# Designing a nanobody against a Haliotis glycine N-acyltransferase-like protein

The target was a glycine N-acyltransferase-like protein from Haliotis, possibly a single domain of it.

Target sequence: MFLIPLRPIPEGFKMTGLKPEQAAVVNSLWKYNDDKHSEIYIQDIIGKLPSCCLYDADGAMVGFALNYHYGAVGMLHVLAEHRGKGYAKVIMSHLASLCLQQCDEVFVLPDEENVASIKLHEDIGFKQVPDSKRVALVVE

Starting nanobody, numbered sequentially rather than by an antibody scheme: QVQLQESGGGLVQAGGSLRLSCAASGSISSGYLMTWYRQAPGKQREWVATMYPKNLQNYASSVEGRFTLSRDNAKNTVYLQMNSLKPEDTAVYYCNLRQKLRAYWGQGTQVTVSS

Structure prediction before any mutation:
């Protein structure tokens, strides 16, 4: 039995899946985008795999994350005005829970220098994988 | 340790069909993901289709409706049935198996679709 401590959605906020028409915005905020192929890919995975997008009480986007076709979660982004309020943990805990309905494990591949991302995922129950070619964290 | 062997590639005319196989050997868990990728010369490797452990299948929009995944659990083999092939499907097709955070790659099989 898997137990992710779901971080509660803030009062008045909503969390839904991303919609395919949001692929352009997601792509523009993704640091590894190549504009042409990455937007098409993002549209495909939004339409086919779990994603989470958090909206504030006025319906404005706060942040999001997606599930890659190969089982990783990522493209985690919180808009600058909303950072430092724990919203990334809200988004990622919910996304990880959705992804575990399809796969036995969910993982993230943060850059090794990104200590904040590593700590964030550990705080919600991911564990670092020893002896991997790159930093990887997993929850089951 | 997991080893992957692709087969079934070849030359085919547009509109034709091919069936690719990816046979996995070694220590295979029931929770693996099997993904087909393809790479044309000078292009980035692109996602084609993924078979998930709980009988979910996803396809890139460029192949959806034409390509179909299937699996033979007794043989640890995933198949990619490719119908209505187009010249733009020409590429080396690679299978990838992921389990317990380890990824394993096959050597690739060439598919060439002539117009």
């Amino acid at each position: 039995m898997f137990l992710i401590p779901l971080r509660p959605i803030p009062e008045g906020f909503k969390m839904t899946g991303l919609k395919p028409e949001q692929a352009a915005v997601v792509n523009s905020l993704w640091k590894y985008n190549d504009d042409k192929h990455s937007e098409i890919y993002i549209q495909d995975i939004i339409g086919k795999l779990p994603s989470c997008c958090l909206y504030d009480a006025d319906g404005a986007m706060v942040g999001f994350a997606l599930n890659y076709h190969y089982g990783a979660v990522g493209m985690l982004h919180v808009l600058a005005e909303h950072r430092g309020k724990g919203y990334a943990k809200v988004i990622m805990s919910h996304l990880a829970s959705l992804c575990l309905q399809q796969c036995d494990e969910v993982f993230v591949l943060p850059d090794e220098e990104n200590v904040a991302s590593i700590k964030l995922h550990e705080d919600i129950g991911f564990k670092q994988v020893p002896d991997s070619k790159r930093v990887a964290l997993v929850v089951e | 340790q997991v080893q992957l062997q692709e087969s079934g590639g070849g030359l085919v005319q547009a509109g034709g069909s091919l069936r690719l196989s990816c046979a996995a050997s070694g220590s295979i868990s029931s929770g693996y993901l099997m993904t087909w990728y393809r790479q044309a010369p000078g292009k980035q490797r692109e996602w084609v289709a993924t078979m998930y452990p709980k009988n979910l299948q996803n396809y890139a929009s460029s192949v959806e409706g034409r390509f179909t995944l299937s699996r033979d659990n007794a043989k640890n083999t995933v198949y990619l049935q490719m119908n209505s092939l187009k010249p733009e499907d020409t590429a080396v097709y690679y299978c990838n198996l992921r389990q317990k955070l380890r990824a394993y790659w096959g050597q690739g099989t060439q598919v060439t679709v002539s117009s």

All structures and substitution effects described here were computed, and none was measured in an experiment.

## The CDR3 arginines and CDR1

The first mutant combined Arg98Lys and Arg102Asp in the binder's CDR3, and its predicted binding was weaker than that of the parent, the starting design. Arg98 had packed against target Phe107, and lysine reached both Phe107 and Tyr70. Arg102 had only grazed target Asp131, while aspartate made no lasting contact. Elsewhere, binder Leu101 traded target Val138 for Ala136. Placing a negative charge near Asp131 may have been costly, but the two effects could not be separated.

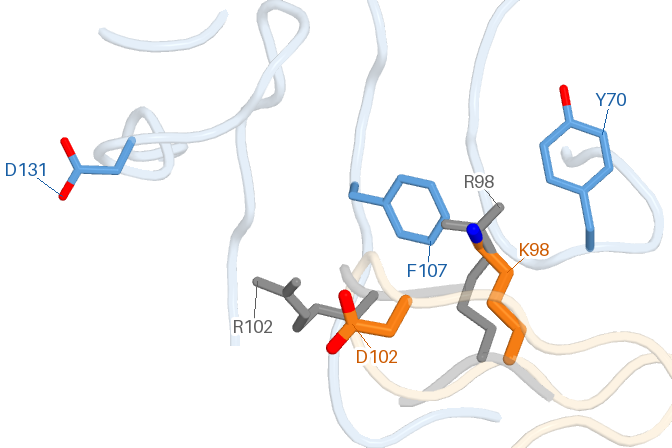
Arg98Lys and Arg102Asp near target Tyr70, Phe107 and Asp131, with old side chains in gray, new ones in orange and target residues in blue. Each close-up shows one of several predicted models, with close polar atoms joined by dashes; the text goes by what most predictions agree on, which may be fewer bonds.

Pairing Arg98Lys with Leu33Tyr in CDR1 was predicted to be strongly deleterious. In the parent, Leu33 rested against target Tyr70. The mutant could not be placed reliably on the target, so its contacts offered no explanation, although a bulky ring at position 33 might have crowded that site.

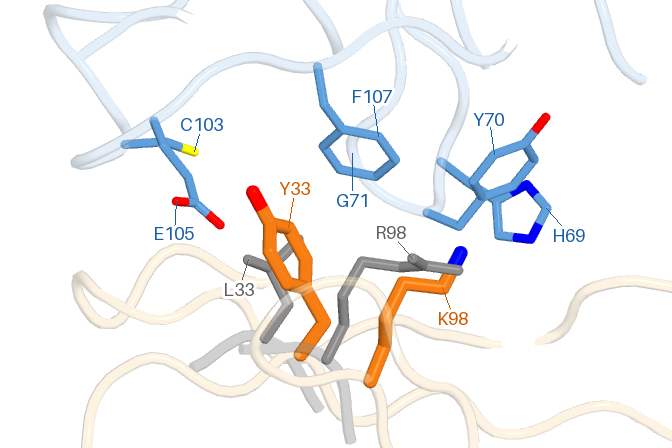
Leu33Tyr and Arg98Lys with target His69, Tyr70, Gly71 and Phe107.

## CDR2 and the CDR3 loop

Asn58Ile, in CDR2, was predicted to be beneficial. Asparagine had touched only target Lys48, whereas isoleucine packed against Lys48, Leu49 and His69. Nearby, binder Tyr52 added a hydrogen bond to the backbone of target Tyr68, and binder Pro53 met target Cys103. A lysine stem, a leucine and a histidine ring together offer a largely nonpolar surface, which probably suited isoleucine better than a polar amide. This mutant became the parent.

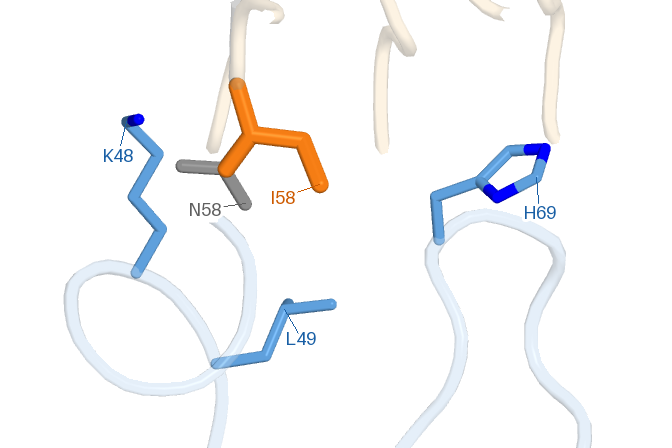
Asn58Ile beside target Lys48, Leu49 and His69.

Predicted binding fell with Ile58Val and Leu101Asp together. The shorter valine kept target Lys48 and Leu49 but no longer reached His69. In CDR3, Leu101 had lain against target Phe107, Val129 and Val138, and aspartate gave these up, touching only Ala136. A carboxylate is expensive to strip of water, so its mismatch with this hydrophobic patch was a plausible cause, although valine could have contributed.

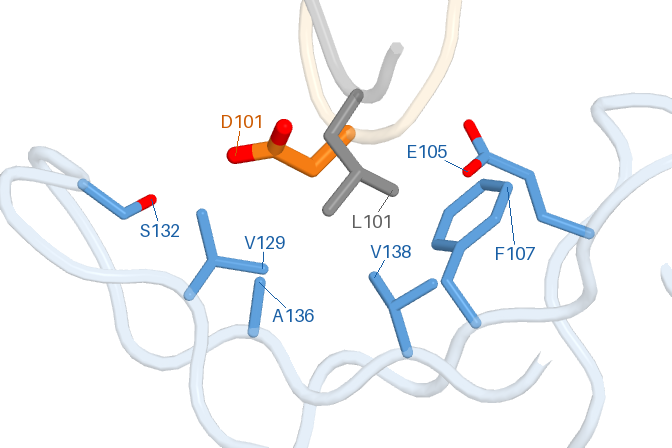
Leu101Asp among target Phe107, Val129, Ala136 and Val138.

The CDR3 pair Arg98Tyr and Arg102Lys was also predicted to be deleterious. Tyrosine lay against target Phe107, as arginine had, and neither residue at position 102 held a steady contact. The contacts therefore did not account for the loss.

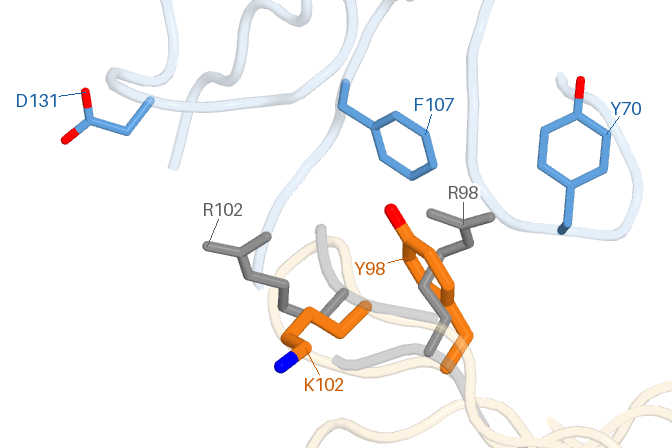
Arg98Tyr and Arg102Lys near target Tyr70, Phe107 and Asp131.

With Tyr59Val in CDR2 and Leu101Ile in CDR3, predicted binding was stronger. Position 59 bonded to target Lys48 through its backbone, which valine did just as tyrosine had. Ile101 retained target Phe107 and Val129 and exchanged Val138 for Ala136. Branching closer to the backbone may have fitted this hydrophobic patch better, though this mutant alone could not assign the credit. Both substitutions were carried into the new parent.

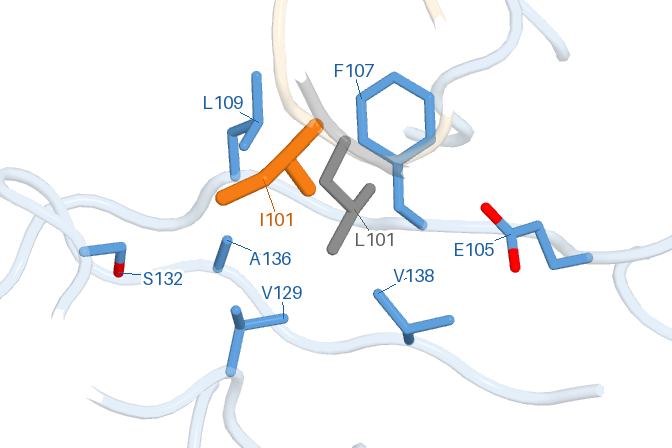
Leu101Ile among target Phe107, Val129, Ala136 and Val138.

Leu56Gly, in CDR2, was predicted to be neutral. Removing the side chain abolished its packing against target Gln102, and binder Ile58 lost touch with target His69. Meanwhile, binder Lys54 gained a hydrogen bond to the backbone of target Leu100 and packed against Cys103. Either the leucine had contributed little or these adjustments made up for it. The parent kept Leu56.

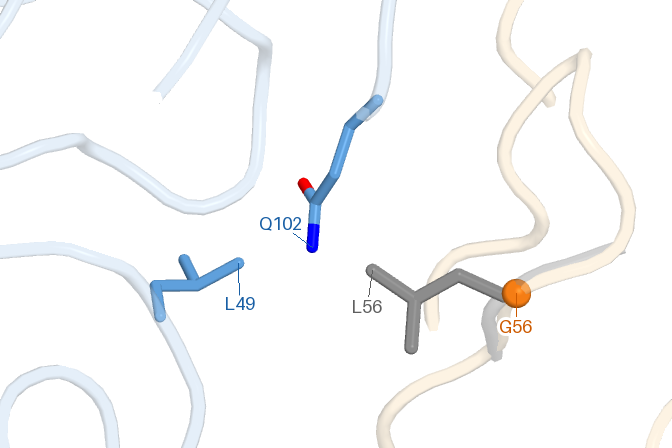
Leu56Gly near target Leu49 and Gln102.

## Around target His69 and Glu105

Predicted binding was much weaker when Leu33Lys in CDR1 was combined with Thr50Ser in CDR2. Leucine had packed against the ring of target Tyr70, but lysine lay against Gly71 instead. Position 50 only brushed target His69, whether it held threonine or serine. The larger chemical change, putting a charge where a hydrophobic side chain had been, was the likelier cause.

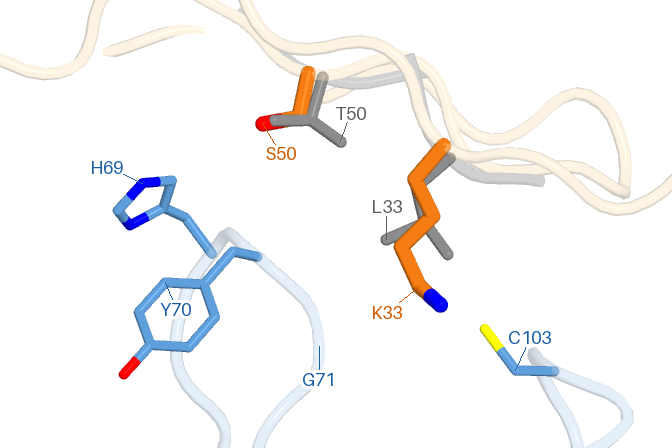
Leu33Lys and Thr50Ser beside target His69, Tyr70 and Gly71.

The single CDR3 substitution Lys100Tyr was predicted to be deleterious. In the parent, Lys100 packed against target Glu105, formed a salt bridge with it and also bonded to it through the binder backbone. Tyrosine spread across target Glu105, Phe107, Val129 and Val138 but lost both polar interactions. Wider packing apparently did not repay the loss of a well-matched charge and a hydrogen bond.

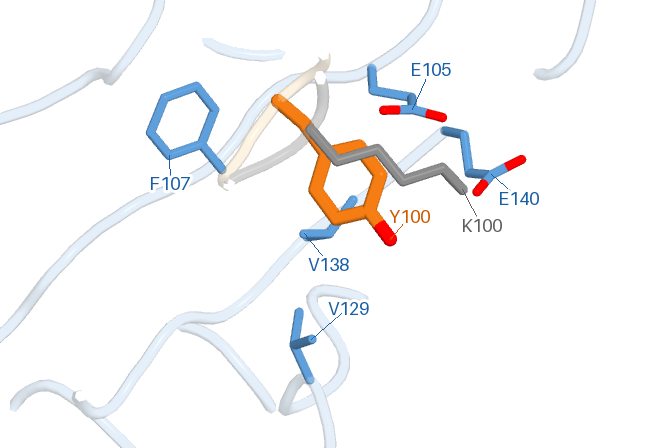
Lys100Tyr with target Glu105, Phe107, Val129 and Val138.

Thr50His with Val59Asp, both in CDR2, sharply weakened predicted binding. Thr50 had sat at the edge of contact with target His69, and Val59 had made the backbone bond to target Lys48. No dependable binding arrangement emerged for the mutant. Histidine might have been too large for its site, or aspartate might have disturbed the local backbone, but neither idea could be checked against contacts.

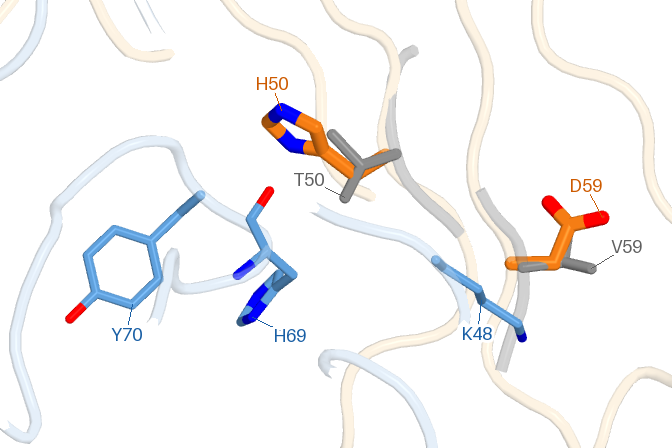
Thr50His and Val59Asp near target Lys48, His69 and Tyr70.

## The CDR2 strand beside target Lys48

The reversion Ile58Asn was predicted to be deleterious. Asparagine again touched only target Lys48, abandoning Leu49 and His69. Binder Tyr52 lost its bond to the target Tyr68 backbone and its packing on Cys103, and binder Lys54 left target Gln102. Isoleucine had now outperformed asparagine in two backgrounds, which supported a preference for nonpolar packing here.

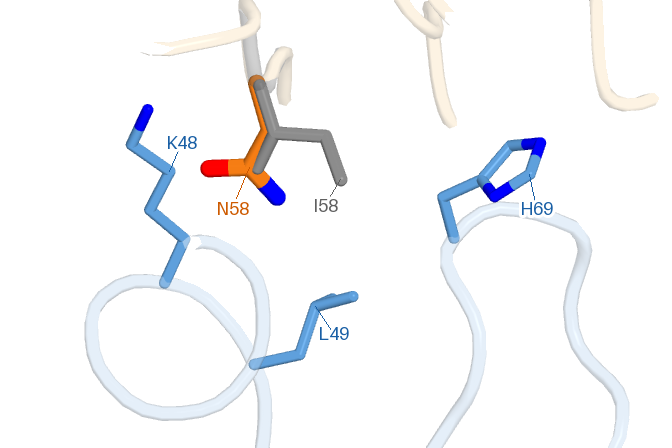
Ile58Asn beside target Lys48, Leu49 and His69.

Another reversion, Val59Tyr, left predicted binding essentially unchanged, and the parent kept valine. Both residues made the same backbone hydrogen bond to target Lys48, so the choice between these side chains seemed unimportant. This also pointed to Leu101Ile as the source of the earlier gain from Tyr59Val with Leu101Ile.

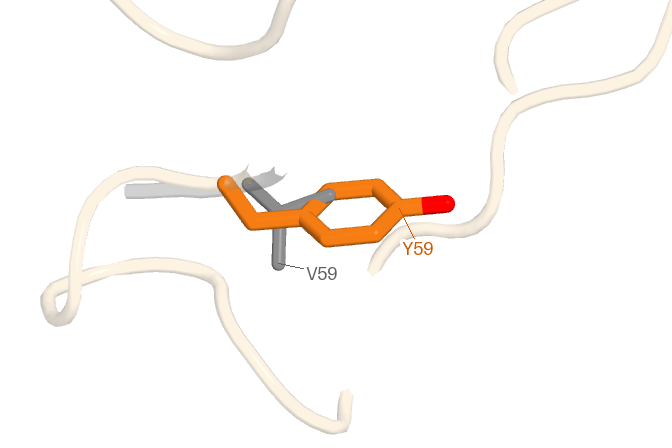
Val59Tyr in the binder, with no target residue near enough to be drawn.

A mutant carrying Ile58Met and Lys100Arg had far weaker predicted binding. Methionine packed against target Lys48 and Leu49 but not His69, and binder Tyr52 lost its bond to the target Tyr68 backbone. Arginine kept the salt bridge to target Glu105 and added another to Glu140, though the backbone bond to Glu105 disappeared. The extra charge pair did not rescue the mutant, and these modest contact changes did not readily explain so large a drop.

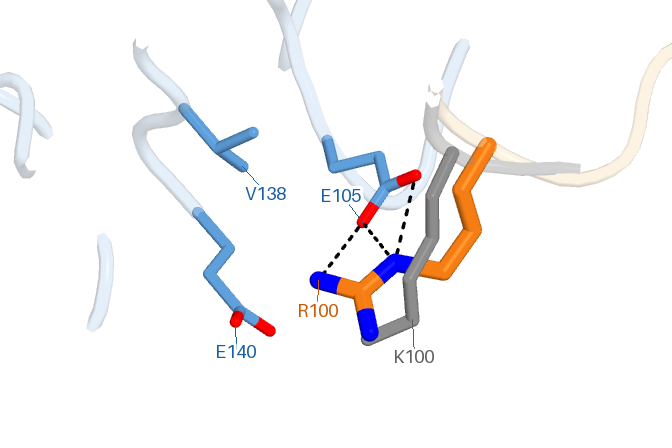
Lys100Arg with target Glu105, Val138 and Glu140.

Leu33Ile with Ile58Val was predicted to be neutral and was not adopted. Position 33 shifted from target Tyr70 to Cys103, and Val58 held target Lys48 and Leu49 without His69. Binder Thr50 and Lys54 gained hydrogen bonds to the backbones of target His69 and Gln102, respectively. Both substitutions preserved a compact, branched, nonpolar side chain, which may explain the tolerance. The result also made Leu101Asp the likelier liability in its earlier pairing with Ile58Val.

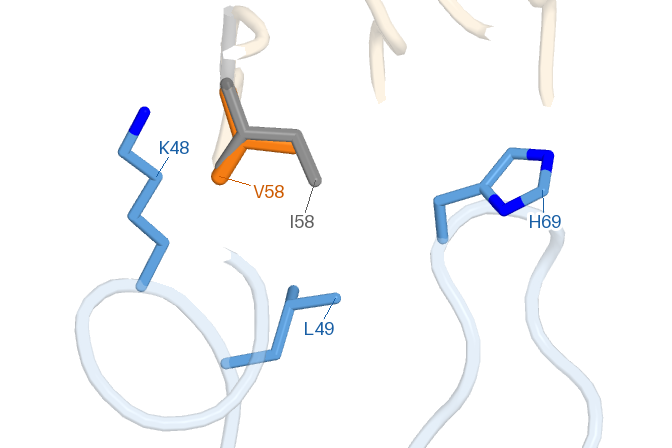
Ile58Val beside target Lys48, Leu49 and His69.

## Target Phe107, Glu105 and the His69 loop

On its own, Arg98Glu in CDR3 was predicted to be highly deleterious. Arginine had packed against target Phe107, whereas glutamate scarcely reached Phe107 or Tyr70. A guanidinium group can stack on an aromatic ring and attract its electron-rich face, which a short, negatively charged side chain does poorly. Such an interaction would also fit the losses seen with lysine and tyrosine here, although those mutants carried second substitutions.

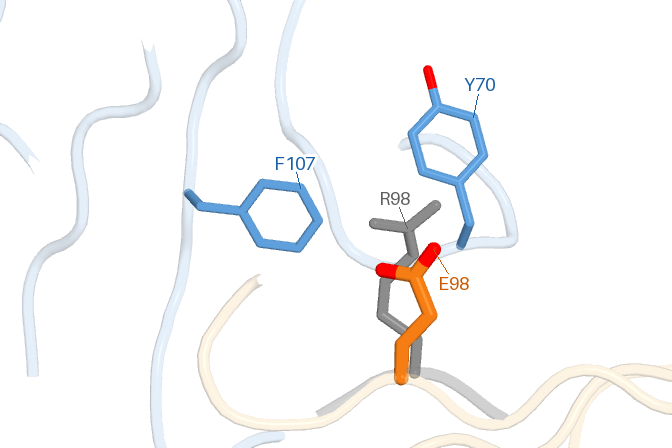
Arg98Glu near target Tyr70 and Phe107.

Thr50Ser alone made no appreciable difference to predicted binding, so threonine stayed. Serine formed a hydrogen bond to the backbone of target His69, which threonine had merely skimmed, while binder Ile58 lost its packing on that histidine. Either small hydroxyl side chain seemed acceptable. This implicated Leu33Lys in the large loss seen when it accompanied Thr50Ser.

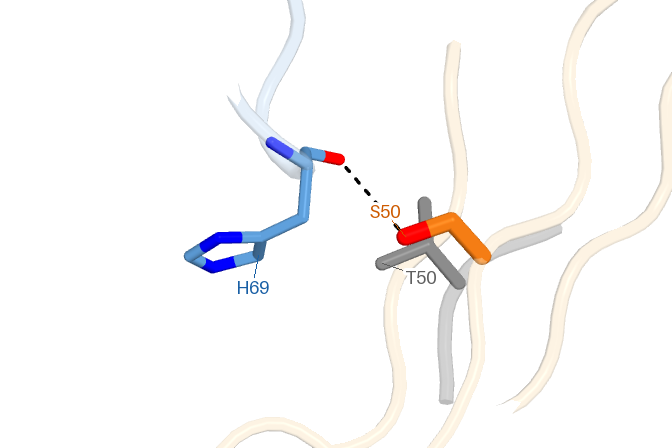
Thr50Ser beside target His69.

The combination of Leu56Met and Lys100Arg was predicted to be neutral, and the parent was retained. Methionine packed against target Gln102 as leucine had. Arginine preserved the packing and salt bridge with target Glu105, though not the backbone bond. Either positive residue could thus apparently serve at position 100, which cast suspicion on Ile58Met in the earlier pair. Flexible, unbranched methionine may have fitted position 58 less well than isoleucine or valine.

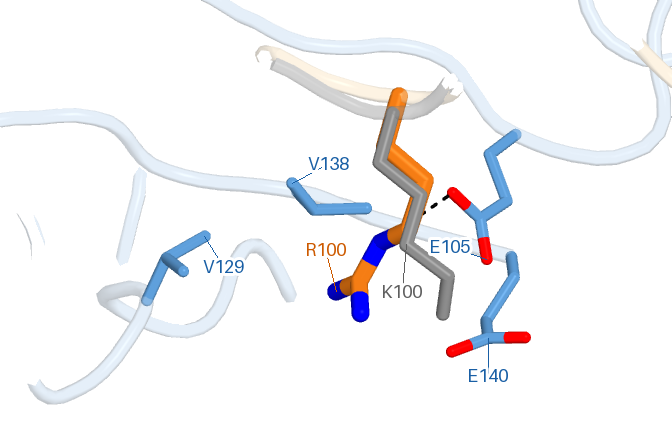
Lys100Arg with target Glu105, Val129, Val138 and Glu140.

Tyr52His with Ile58Gly, both in CDR2, caused a steep fall in predicted binding. Tyr52 had packed against target Leu49 and Cys103 and hydrogen-bonded to the backbones of Tyr68 and His69, whereas histidine kept only Cys103. Glycine was left with a faint contact to target Lys48. Both binder side chains that had covered target Leu49 were gone, which probably hollowed out this part of the interface, although their separate costs were unknown.

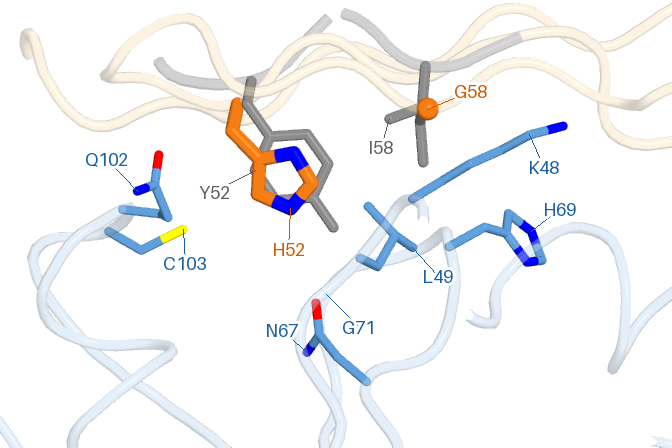
Tyr52His and Ile58Gly with target Lys48, Leu49, His69 and Cys103.

## What this target wants from a binder

The best design carried Asn58Ile, Tyr59Val and Leu101Ile. Its predicted binding was much stronger than that of the starting nanobody, and its interface was modelled with moderate confidence.

Final sequence: QVQLQESGGGLVQAGGSLRLSCAASGSISSGYLMTWYRQAPGKQREWVATMYPKNLQIVASSVEGRFTLSRDNAKNTVYLQMNSLKPEDTAVYYCNLRQKIRAYWGQGTQVTVSS

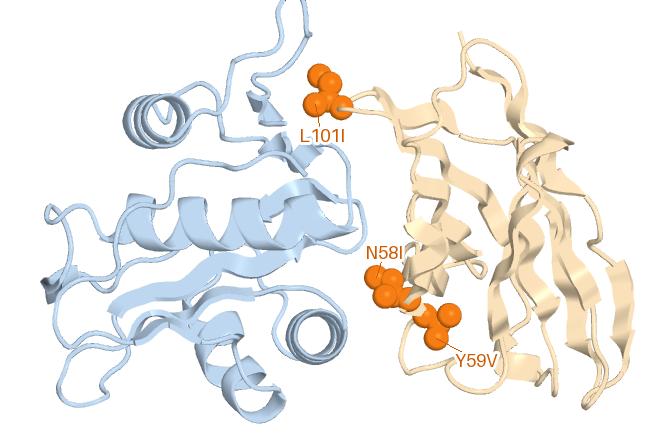
The whole final complex, with the target in pale blue, the binder in pale orange and side chains that differ from the start as orange spheres.

The predictions favored compact, branched, hydrophobic side chains at two binder sites. Isoleucine suited position 58, against target Lys48, Leu49 and His69, with valine apparently tolerated. It also seemed best at position 101, against target Phe107, Val129 and Ala136. In CDR3 they further favored Arg98 against target Phe107 and a positive residue at position 100 opposite target Glu105.

Around the target's His69 loop, the predictions supported keeping Tyr52, leucine or isoleucine at position 33, and threonine or serine at position 50. Position 56 was permissive, and position 59 accepted valine or tyrosine. Among the binder's framework residues, Tyr37 and Trp47 contacted target His69, Ser61 bonded to target Asp44, and Glu64 paired with target Lys48, but none of these was varied.

The clearest things to avoid, by these predictions, were glutamate at binder position 98, asparagine at 58 and tyrosine at 100. Evidence from paired substitutions also argued against aspartate at 101, lysine at 33 and methionine at 58. Less certainly, it argued against tyrosine at 33, histidine at 50 or 52, glycine at 58 and aspartate at 59.